Q: The target is uridine kinase from Propionibacteriales: MTRIVLLAGPSGSGKSRLAHAADALVVRLDDFYRDADAPDLPRTPHGFIDWDDVRTWDADGAVAALAHLVSEGFCELPVYSIAESKRLGWHRLDLGEHHVIVAEGIFAIQLMAIARDHGLAVEGLYLHRPGALVAALRFRRDLAQKRKAVPVLIRRGLDLWRAQPSLERSAVAAGFELVTMRKGLRALTAS

The starting binder is a nanobody: EVQLVESGGGLVQPGGSLTLSCAASGFLFRRYTTAWYRQAPGKKRELVAGITKKGYEAYMDSVKGRFTISRDNAKNSVYLQMNSLRAEDTAVYYCATKESDDHRYEPELFPLWGQGTLVTVSS

Co-folded model of the target and the binder:
């Protein structure tokens, strides 16, 4: 029986490395963004498209692709261009010999409830690595006095660090299991 | 020495067919993701079709059903079969490769490119 595992976690937490180590079939949820010229996209107070809002993302398309992959053994996935903010085309993905699908992306947490509302059985893993982020921020703070480009990286790291407890609570409330790399690998490779 | 060389371009009438070839020296195509891109005058380079190391094919919407990408590991070559050609298909066609197999086709992700071959669709 093929498992669908939604994989969440902060950027740089090792999600791609975990999926590769488990030899899982990867579906990139971020490829399901709507086109920038789609109607009624949410906007920030500054007038830019709010790409962090789940309404910019085609959840129904993502669920349909995952369901089709499990039921028919293949699906078509978007070829999305970040530079054009547009779906250019499609690529085929075959299930092959895989029995675990890892669907990962910024909206993995929100997809849990949506997938279950469509009757799709999914599991959730949240990759947790707080110590590495803290160590990286301290190291970069020691260097910040000498490089002006470094303040942008420090601010992004601080923003991610400040948001992590809220994201973890959201993931647990949605039914995700908190895992380390080792625990996540065991969960993905368990029969 | 690592090189990509495209061939097979030329002048063809609307509705016609053409096969482009991409030959590699210094590496094996089966170990790389390969894609065809095209660039019309005054336009940005755009994806046409791609094939991953594992053989998964990708096509942009305007060519799906008309163009077929393929790889022949024995000849160490990648092909683009172009059928039902239209004037809008006129462009220089480039072959490109990258090591990753992540199904992403932004041109900036491809470190190695061929010189291009011109396809002109005109009556």
């Amino acid at each position: 029986m093929t498992r669908i595992v939604l994989l969440a976690g902060p950027s740089g937490s090792g999600k791609s490395r975990l999926a590769h180590a488990a030899d899982a079939l990867v579906v990139r949820l971020d490829d399901f963004y709507r086109d920038a010229d789609a109607p009624d996209l949410p906007r920030t107070p500054h007038g830019f498209i709010d790409w962090d809002d789940v309404r910019t993302w085609d959840a129904d398309g993502a669920v349909a692709a995952l369901a089709h992959l499990v039921s028919e053994g293949f699906c078509e996935l978007p070829v999305y261009s970040i530079a054009e903010s547009k779906r250019l085309g499609w690529h085929r993905l075959d299930l092959g010999e895989h029995h675990v699908i890892v669907a990962e992306g910024i909206f993995a947490i929100q997809l849990m409830a949506i997938a279950r509302d469509h009757g799709l059985a999914v599991e959730g893993l949240y990759l947790h690595r707080p110590g590495a982020l803290v160590a990286a921020l301290r190291f970069r703070r020691d260097l910040a006095q000498k490089r002006k480009a470094v303040p942008v990286l420090i601010r992004r790291g601080l923003d991610l660090w400040r948001a992590q407890p809220s994201l973890e609570r959201s993931a647990v409330a949605a039914g995700f299991e908190l895992v380390t790399m080792r625990k996540g690998l065991r969960a993905l490779t368990a029969s | 020495e690592v090189q990509l060389v495209e061939s097979g371009g030329g002048l063809v009438q609307p509705g016609g067919s053409l096969t482009l070839s991409c030959a590699a020296s210094g590496f094996l195509f089966r170990r790389y993701t390969t894609a065809w891109y095209r660039q019309a005058p005054g336009k940005k380079r755009e994806l046409v079709a791609g094939i991953t190391k594992k053989g998964y094919e990708a096509y942009m919407d305007s060519v799906k059903g008309r163009f077929t990408i393929s790889r022949d590991n024995a000849k160490n070559s990648v092909y683009l079969q172009m059928n039902s050609l239209r004037a809008e298909d006129t462009a220089v066609y480039y072959c490109a490769t990258k090591e990753s197999d992540d199904h992403r086709y932004e041109p900036e992700l491809f470190p190695l490119w061929g010189q291009g071959t011109l396809v002109t669709v005109s009556s």

Where do they meet?

A: Structures and binding outcomes here are all predicted from models, not measured. Numbering runs sequentially along each chain, without an antibody scheme. The binder's CDR2 and adjoining framework pair backbone to backbone with a target strand at L88, W90 and R92, while CDR3 rests against target V79 and H91.

Q: What happens with Y56F, E57S, A58I and H103D?

A: Binder Y56 lies against target L93 and D94, E57 pairs with target R92, and A58 and H103 meet target H91. The variant is a far poorer predicted binder, with no reliable placement. Disturbing both partners of H91 may contribute.

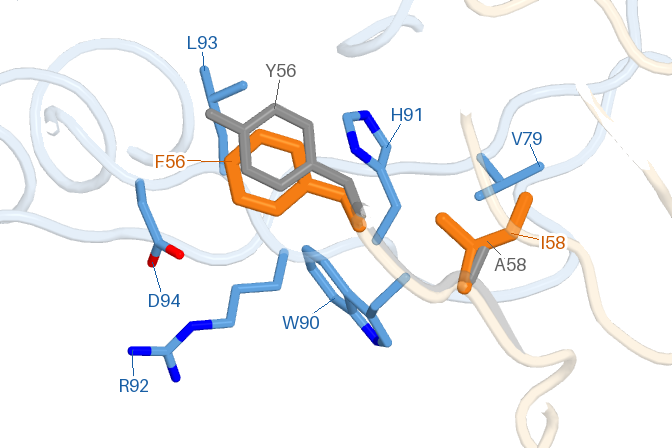
Y56F and A58I overlaid on the earlier pose near target H91 to D94, with old side chains gray, new ones orange and target residues blue. Only one of the repeated predictions is pictured each time, with dashes for its possible hydrogen bonds; the text counts only contacts that most of the models share.

Q: And Y56F with Y59F, D102S and E106Q?

A: Besides Y56, this alters Y59, which pairs with target W90, and D102 and E106, which graze target R28 and I82, respectively. The step is predicted to impair binding greatly. The complex is too uncertain to show why.

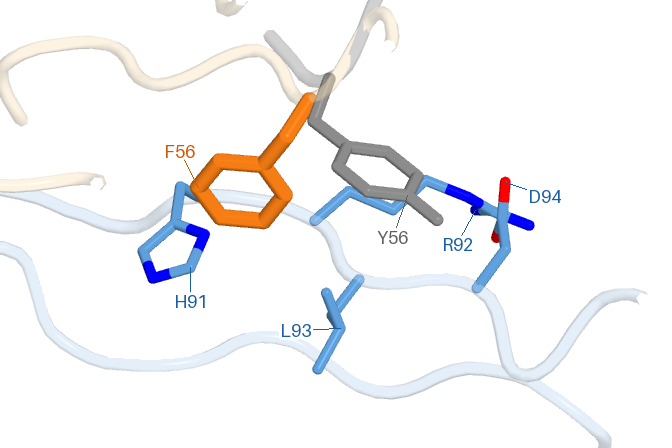
Y56F overlaid on the earlier pose near target L93 and D94.

Q: What about Y56S alone?

A: The tyrosine leans on target L93 and D94 and hydrogen-bonds to the D94 backbone. Serine is predicted to improve binding, making this the running best. It bonds to the target's R92 backbone instead, suggesting that a short hydroxyl side chain fits this strand edge better.

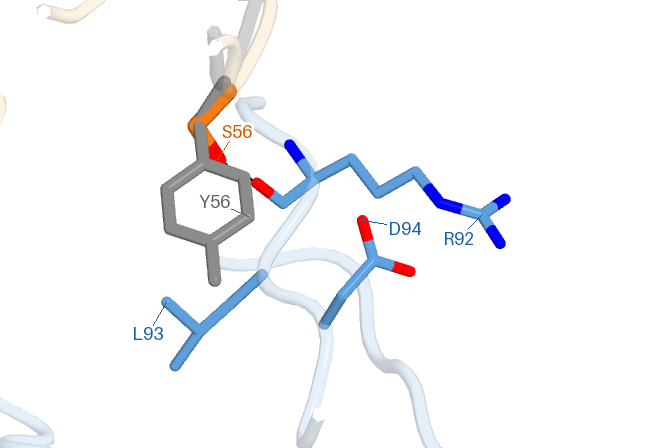
Y56S beside target R92, L93 and D94.

Q: With S56 kept, what do K54G and D102Q do?

A: K54 has no lasting contact, while D102's backbone bonds to target R28. The pair gives a much poorer predicted binder. Neither new residue holds the target, so the lost bond or glycine's extra flexibility could be responsible.

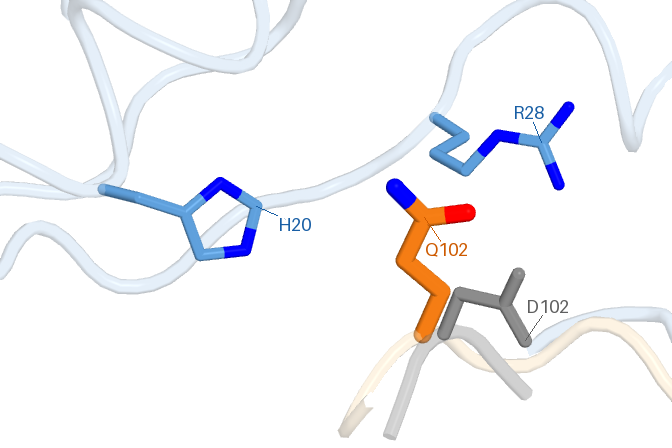
D102Q with target H20 and R28.

Q: How about S56K, E57R, Y59F and E106H?

A: All four old residues bond to target backbone: S56 and E57 at R92, Y59 at W90, and E106 at I82. Replacing them is predicted to impair binding severely. No dependable pose emerges, so the added positive charge is only a suspect.

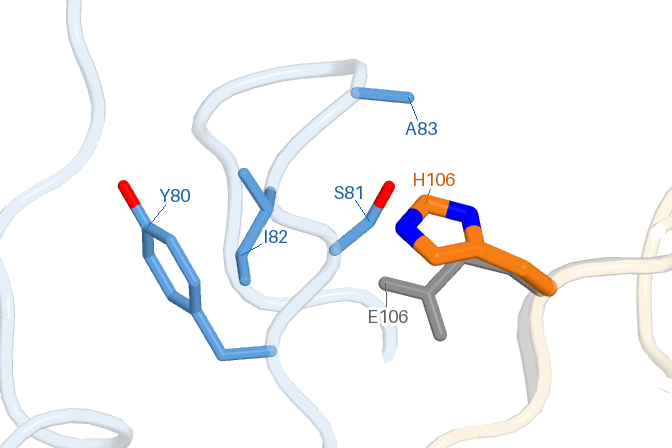
E106H overlaid on the earlier pose near target S81 and I82.

Q: What of S56Y, D102Y, H103K and R104E?

A: S56, D102 and H103 bond to target R92, R28 and H91, respectively, and R104 brushes target R28 and I82. This is a far poorer predicted binder, of uncertain placement. Undoing the helpful serine plausibly contributes.

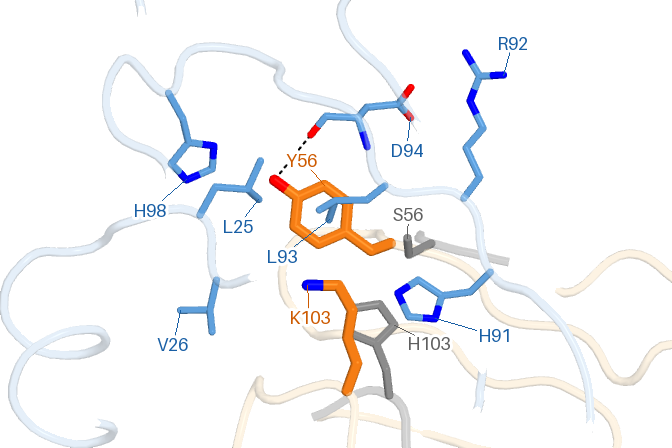
H103K and S56Y near target H91, R92 and D94.

Q: And E57D, A58V, D102I and Y105V?

A: In that order, the old residues contact target R92, H91, R28 and V79. The step is predicted to impair binding sharply, leaving no trustworthy pose. Valine may be too short to replace tyrosine against V79.

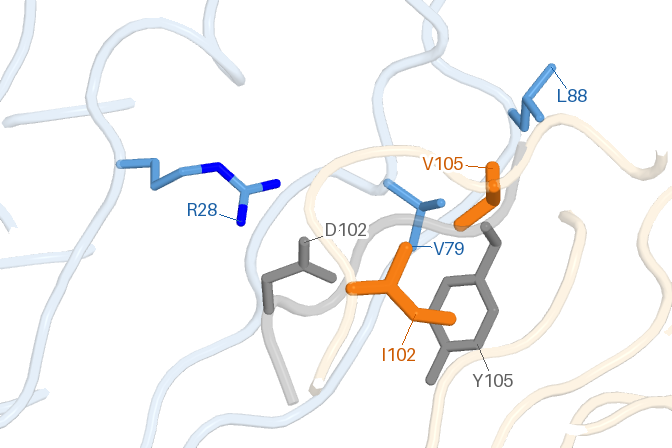
D102I and Y105V overlaid on the earlier pose near target R28, V79 and L88.

Q: What comes of E57R with D102E?

A: Both old residues bond through their backbones, to target R92 and R28. Predicted binding is about unchanged, and the running best stands. Both bonds fade to glancing contacts, but binder R104 settles against target I82, perhaps compensating.

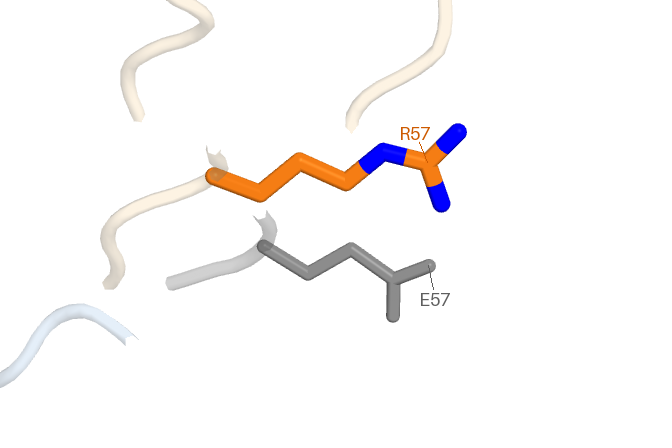
The binder's E57R mutation in close-up.

Q: And H103L by itself?

A: H103 both rests on and hydrogen-bonds to target H91. The variant is a comparable predicted binder and is not kept. Leucine retains the packing without the bond, and binder E106 loses its bond to target I82. Packing may be the main job of position 103 here.

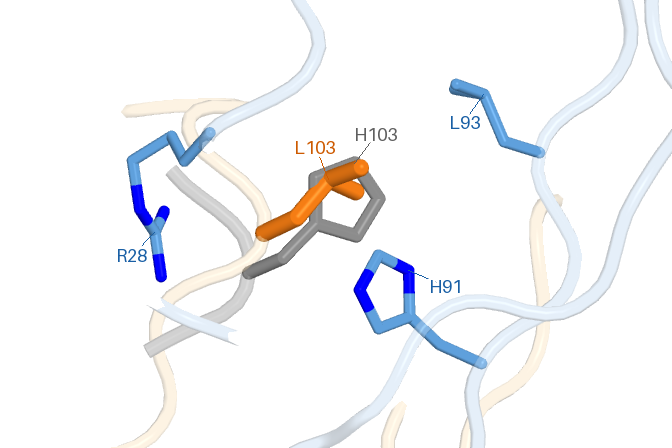
H103L among target R28, H91 and L93.

Q: What about E57K, H103Y, R104Y and E106Y?

A: E57, H103 and E106 bond to target R92, H91 and I82, while R104 skims target R28 and I82. These mutations are predicted to impair binding heavily. The pose is unresolved, though three new tyrosines might crowd CDR3.

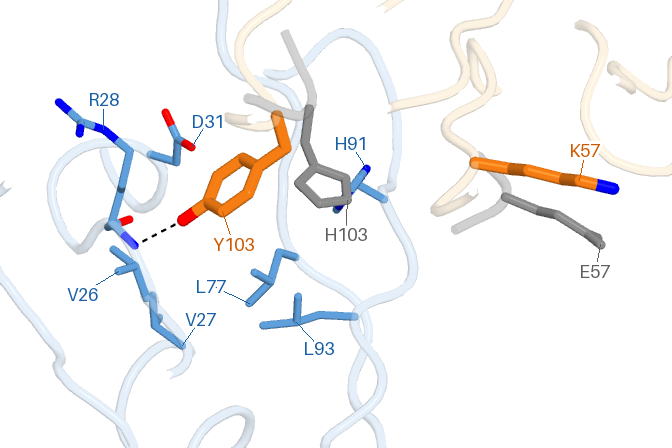
H103Y and E57K with target R28, L77 and H91.

Q: How do R31K and R104T fare?

A: R31, in CDR1, has no regular target partner, and R104 only brushes target R28 and I82. The result is a better predicted binder, and both mutations carry forward. T104 hydrogen-bonds to target R28, while K31 stays unengaged. Binder L47 and E106 gain contacts with target L88 and S81, though E57 and D102 lose their backbone bonds. Replacing a positive charge beside R28 with a hydroxyl is the likely benefit, but neither mutation is tested alone.

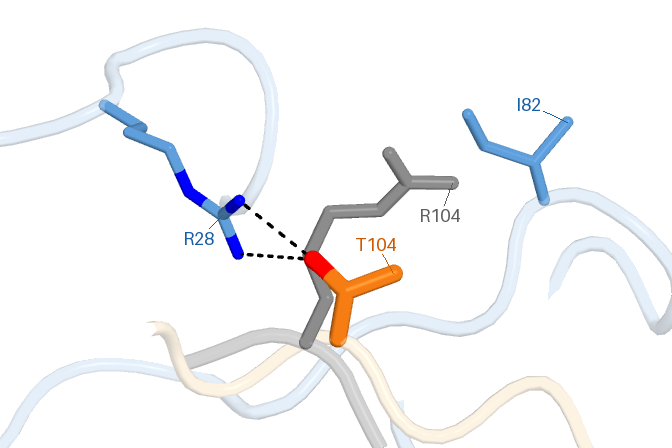
R104T beside target R28 and I82.

Q: What does H103L do in this background?

A: H103 still packs against and bonds to target H91. This time leucine is predicted to impair binding. It keeps the packing, and binder E57 regains its pairing, but L47, T104 and Y105 lose contacts with target L88, R28 and V79. Its effect apparently depends on its neighbors.

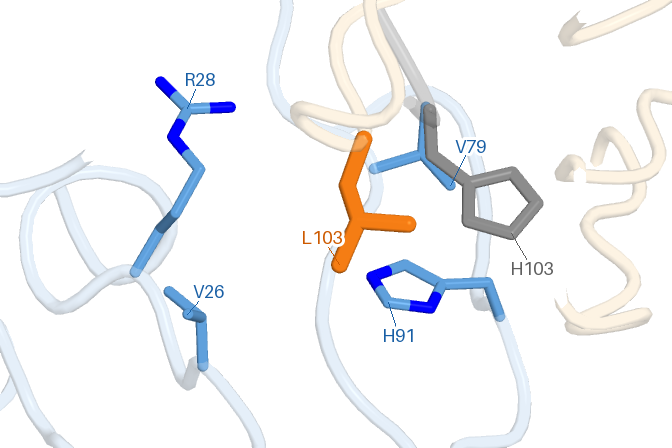
H103L with target R28, V79 and H91.

Q: And Y59I, D102Q, H103L and L109S together?

A: Y59 pairs with target W90, D102 grazes target R28, H103 holds target H91, and L109 has no steady partner. The combination is predicted to improve binding and becomes the running best.

The pose shifts. Q102 bonds to target D31 and the R28 backbone and lies against L77 and H91. L103 presses on target H91 and bonds to it through its own backbone. Binder K54 gains packing against target D94 and G96, while I59 disengages, S109 stays free, and binder K64 loses its salt bridge to target E76. Glutamine's neutral amide can donate hydrogen bonds, which probably suits acidic D31. Yet D102Q and H103L each appear in earlier setbacks, so the gain seems to depend on the combination.

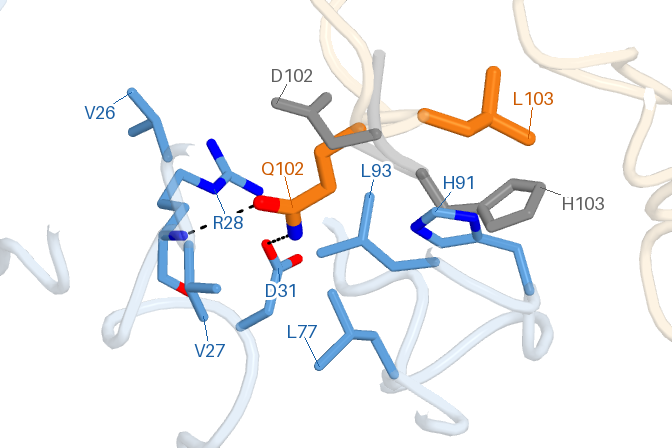
D102Q and H103L near target R28, D31 and H91, with the old binder overlaid on the new pose.

Q: From there, what about S56T, L103F, Y105F and E106D?

A: S56 contacts target R92 and D94, L103 meets target H91, and Y105 covers target V79, S81 and L88. E106 forms a salt bridge with target R28 and bonds to the I82 backbone. Though chemically modest, the mutations give a far poorer predicted binder with no credible pose. Aspartate may lack the reach, or phenylalanine may crowd H91.

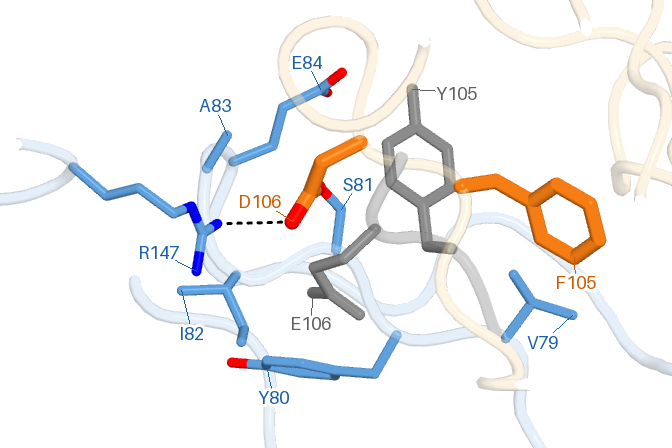
Y105F and E106D near target V79, S81 and I82.

Q: And K54N, Q102E, L103M and E106D?

A: K54 touches target D94, G96 and H98, while Q102, L103 and E106 bond to target D31, H91 and R28, among other contacts. This step is predicted to impair binding. N54 keeps only the H98 bond, M103 only the H91 packing, and D106 hardly reaches the target. E102 gains a salt bridge to target R28 but loses D31 and sits near target E104, where like charges probably repel.

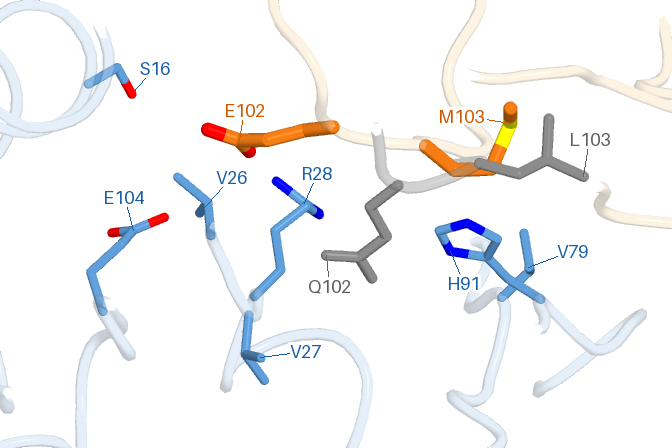
Q102E and L103M with target R28, H91 and E104.

Q: What follows from K54R and Y105L?

A: K54 sits against target D94, G96 and H98, and Y105 against target V79, S81 and L88. A much poorer predicted binder results, with no reliable placement. Leucine may cover less surface than the ring, although arginine could also be at fault.

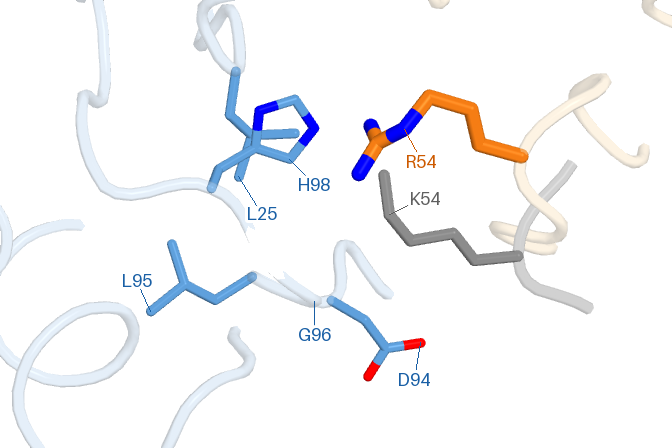
K54R near target D94, G96 and H98.

Q: How about S56G, Q102A, L103W and Y105W?

A: S56 and Q102 bond to target D94 and D31, while L103 and Y105 cover target H91 and V79. The mutations are predicted to impair binding greatly. In a shifted pose, W103 contacts target R28, H91 and L93, but A102 disengages, G56 merely grazes target R92, and W105 keeps only V79. Added bulk seemingly cannot replace the lost polar contacts.

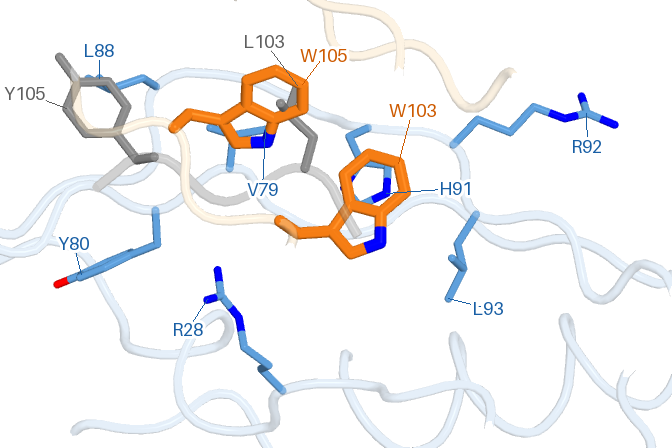
L103W and Y105W with target V79, H91 and L93.

Q: And F29L, R30S, Q102D and E106D?

A: F29 and R30, in CDR1, make no persistent contact, whereas Q102 and E106 both engage target R28. This is a far poorer predicted binder. The pose moves, D102 scarcely meets R28, and the other new residues hold nothing. The shortened CDR3 side chains are the likelier cause.

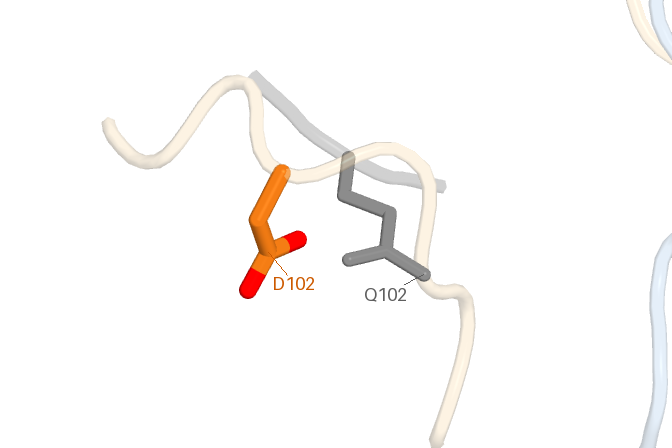
Q102D, with the old binder overlaid on the new pose.

Q: Which design is best overall?

A: The one carrying R31K, Y56S, Y59I, D102Q, H103L, R104T and L109S, a far better predicted binder than the start, with a confidently modeled interface: EVQLVESGGGLVQPGGSLTLSCAASGFLFRKYTTAWYRQAPGKKRELVAGITKKGSEAIMDSVKGRFTISRDNAKNSVYLQMNSLRAEDTAVYYCATKESDQLTYEPESFPLWGQGTLVTVSS

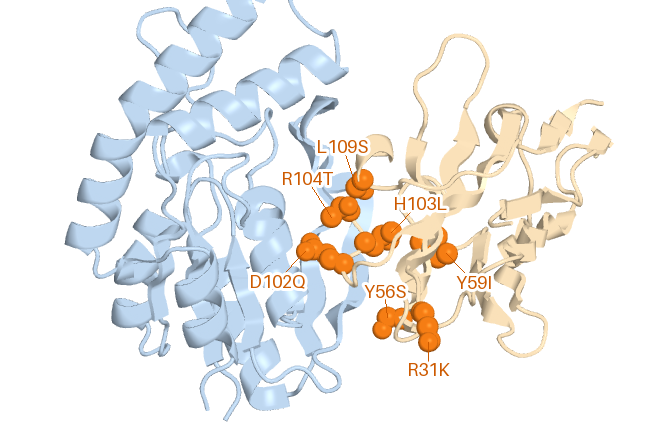
The final complex, with the target pale blue, the binder pale orange and mutated side chains as orange spheres.

Q: What does this target want from a binder?

A: The predictions favor a CDR3 that combines polar bonds with packing. That means a neutral amide at 102 for target D31 and R28, a moderate-sized side chain at 103 against target H91, a small polar one at 104 beside R28, tyrosine at 105 over target V79, S81 and L88, and glutamate at 106 reaching target R28 and I82.

In CDR2, they favor serine at 56, the only gain traced to a single mutation, with K54 against the target's D94 to H98 stretch and A58 against H91. Binder M60, D61 and D101 also contact target V79, R87 and L25, respectively, but are never varied.

The predictions disfavor shortening E106, replacing Y105 or K54, and putting large aromatics at 103, although each lesson comes from combined mutations. More backbone pairing with the target strand is not enough, since several poorer predicted binders regain it.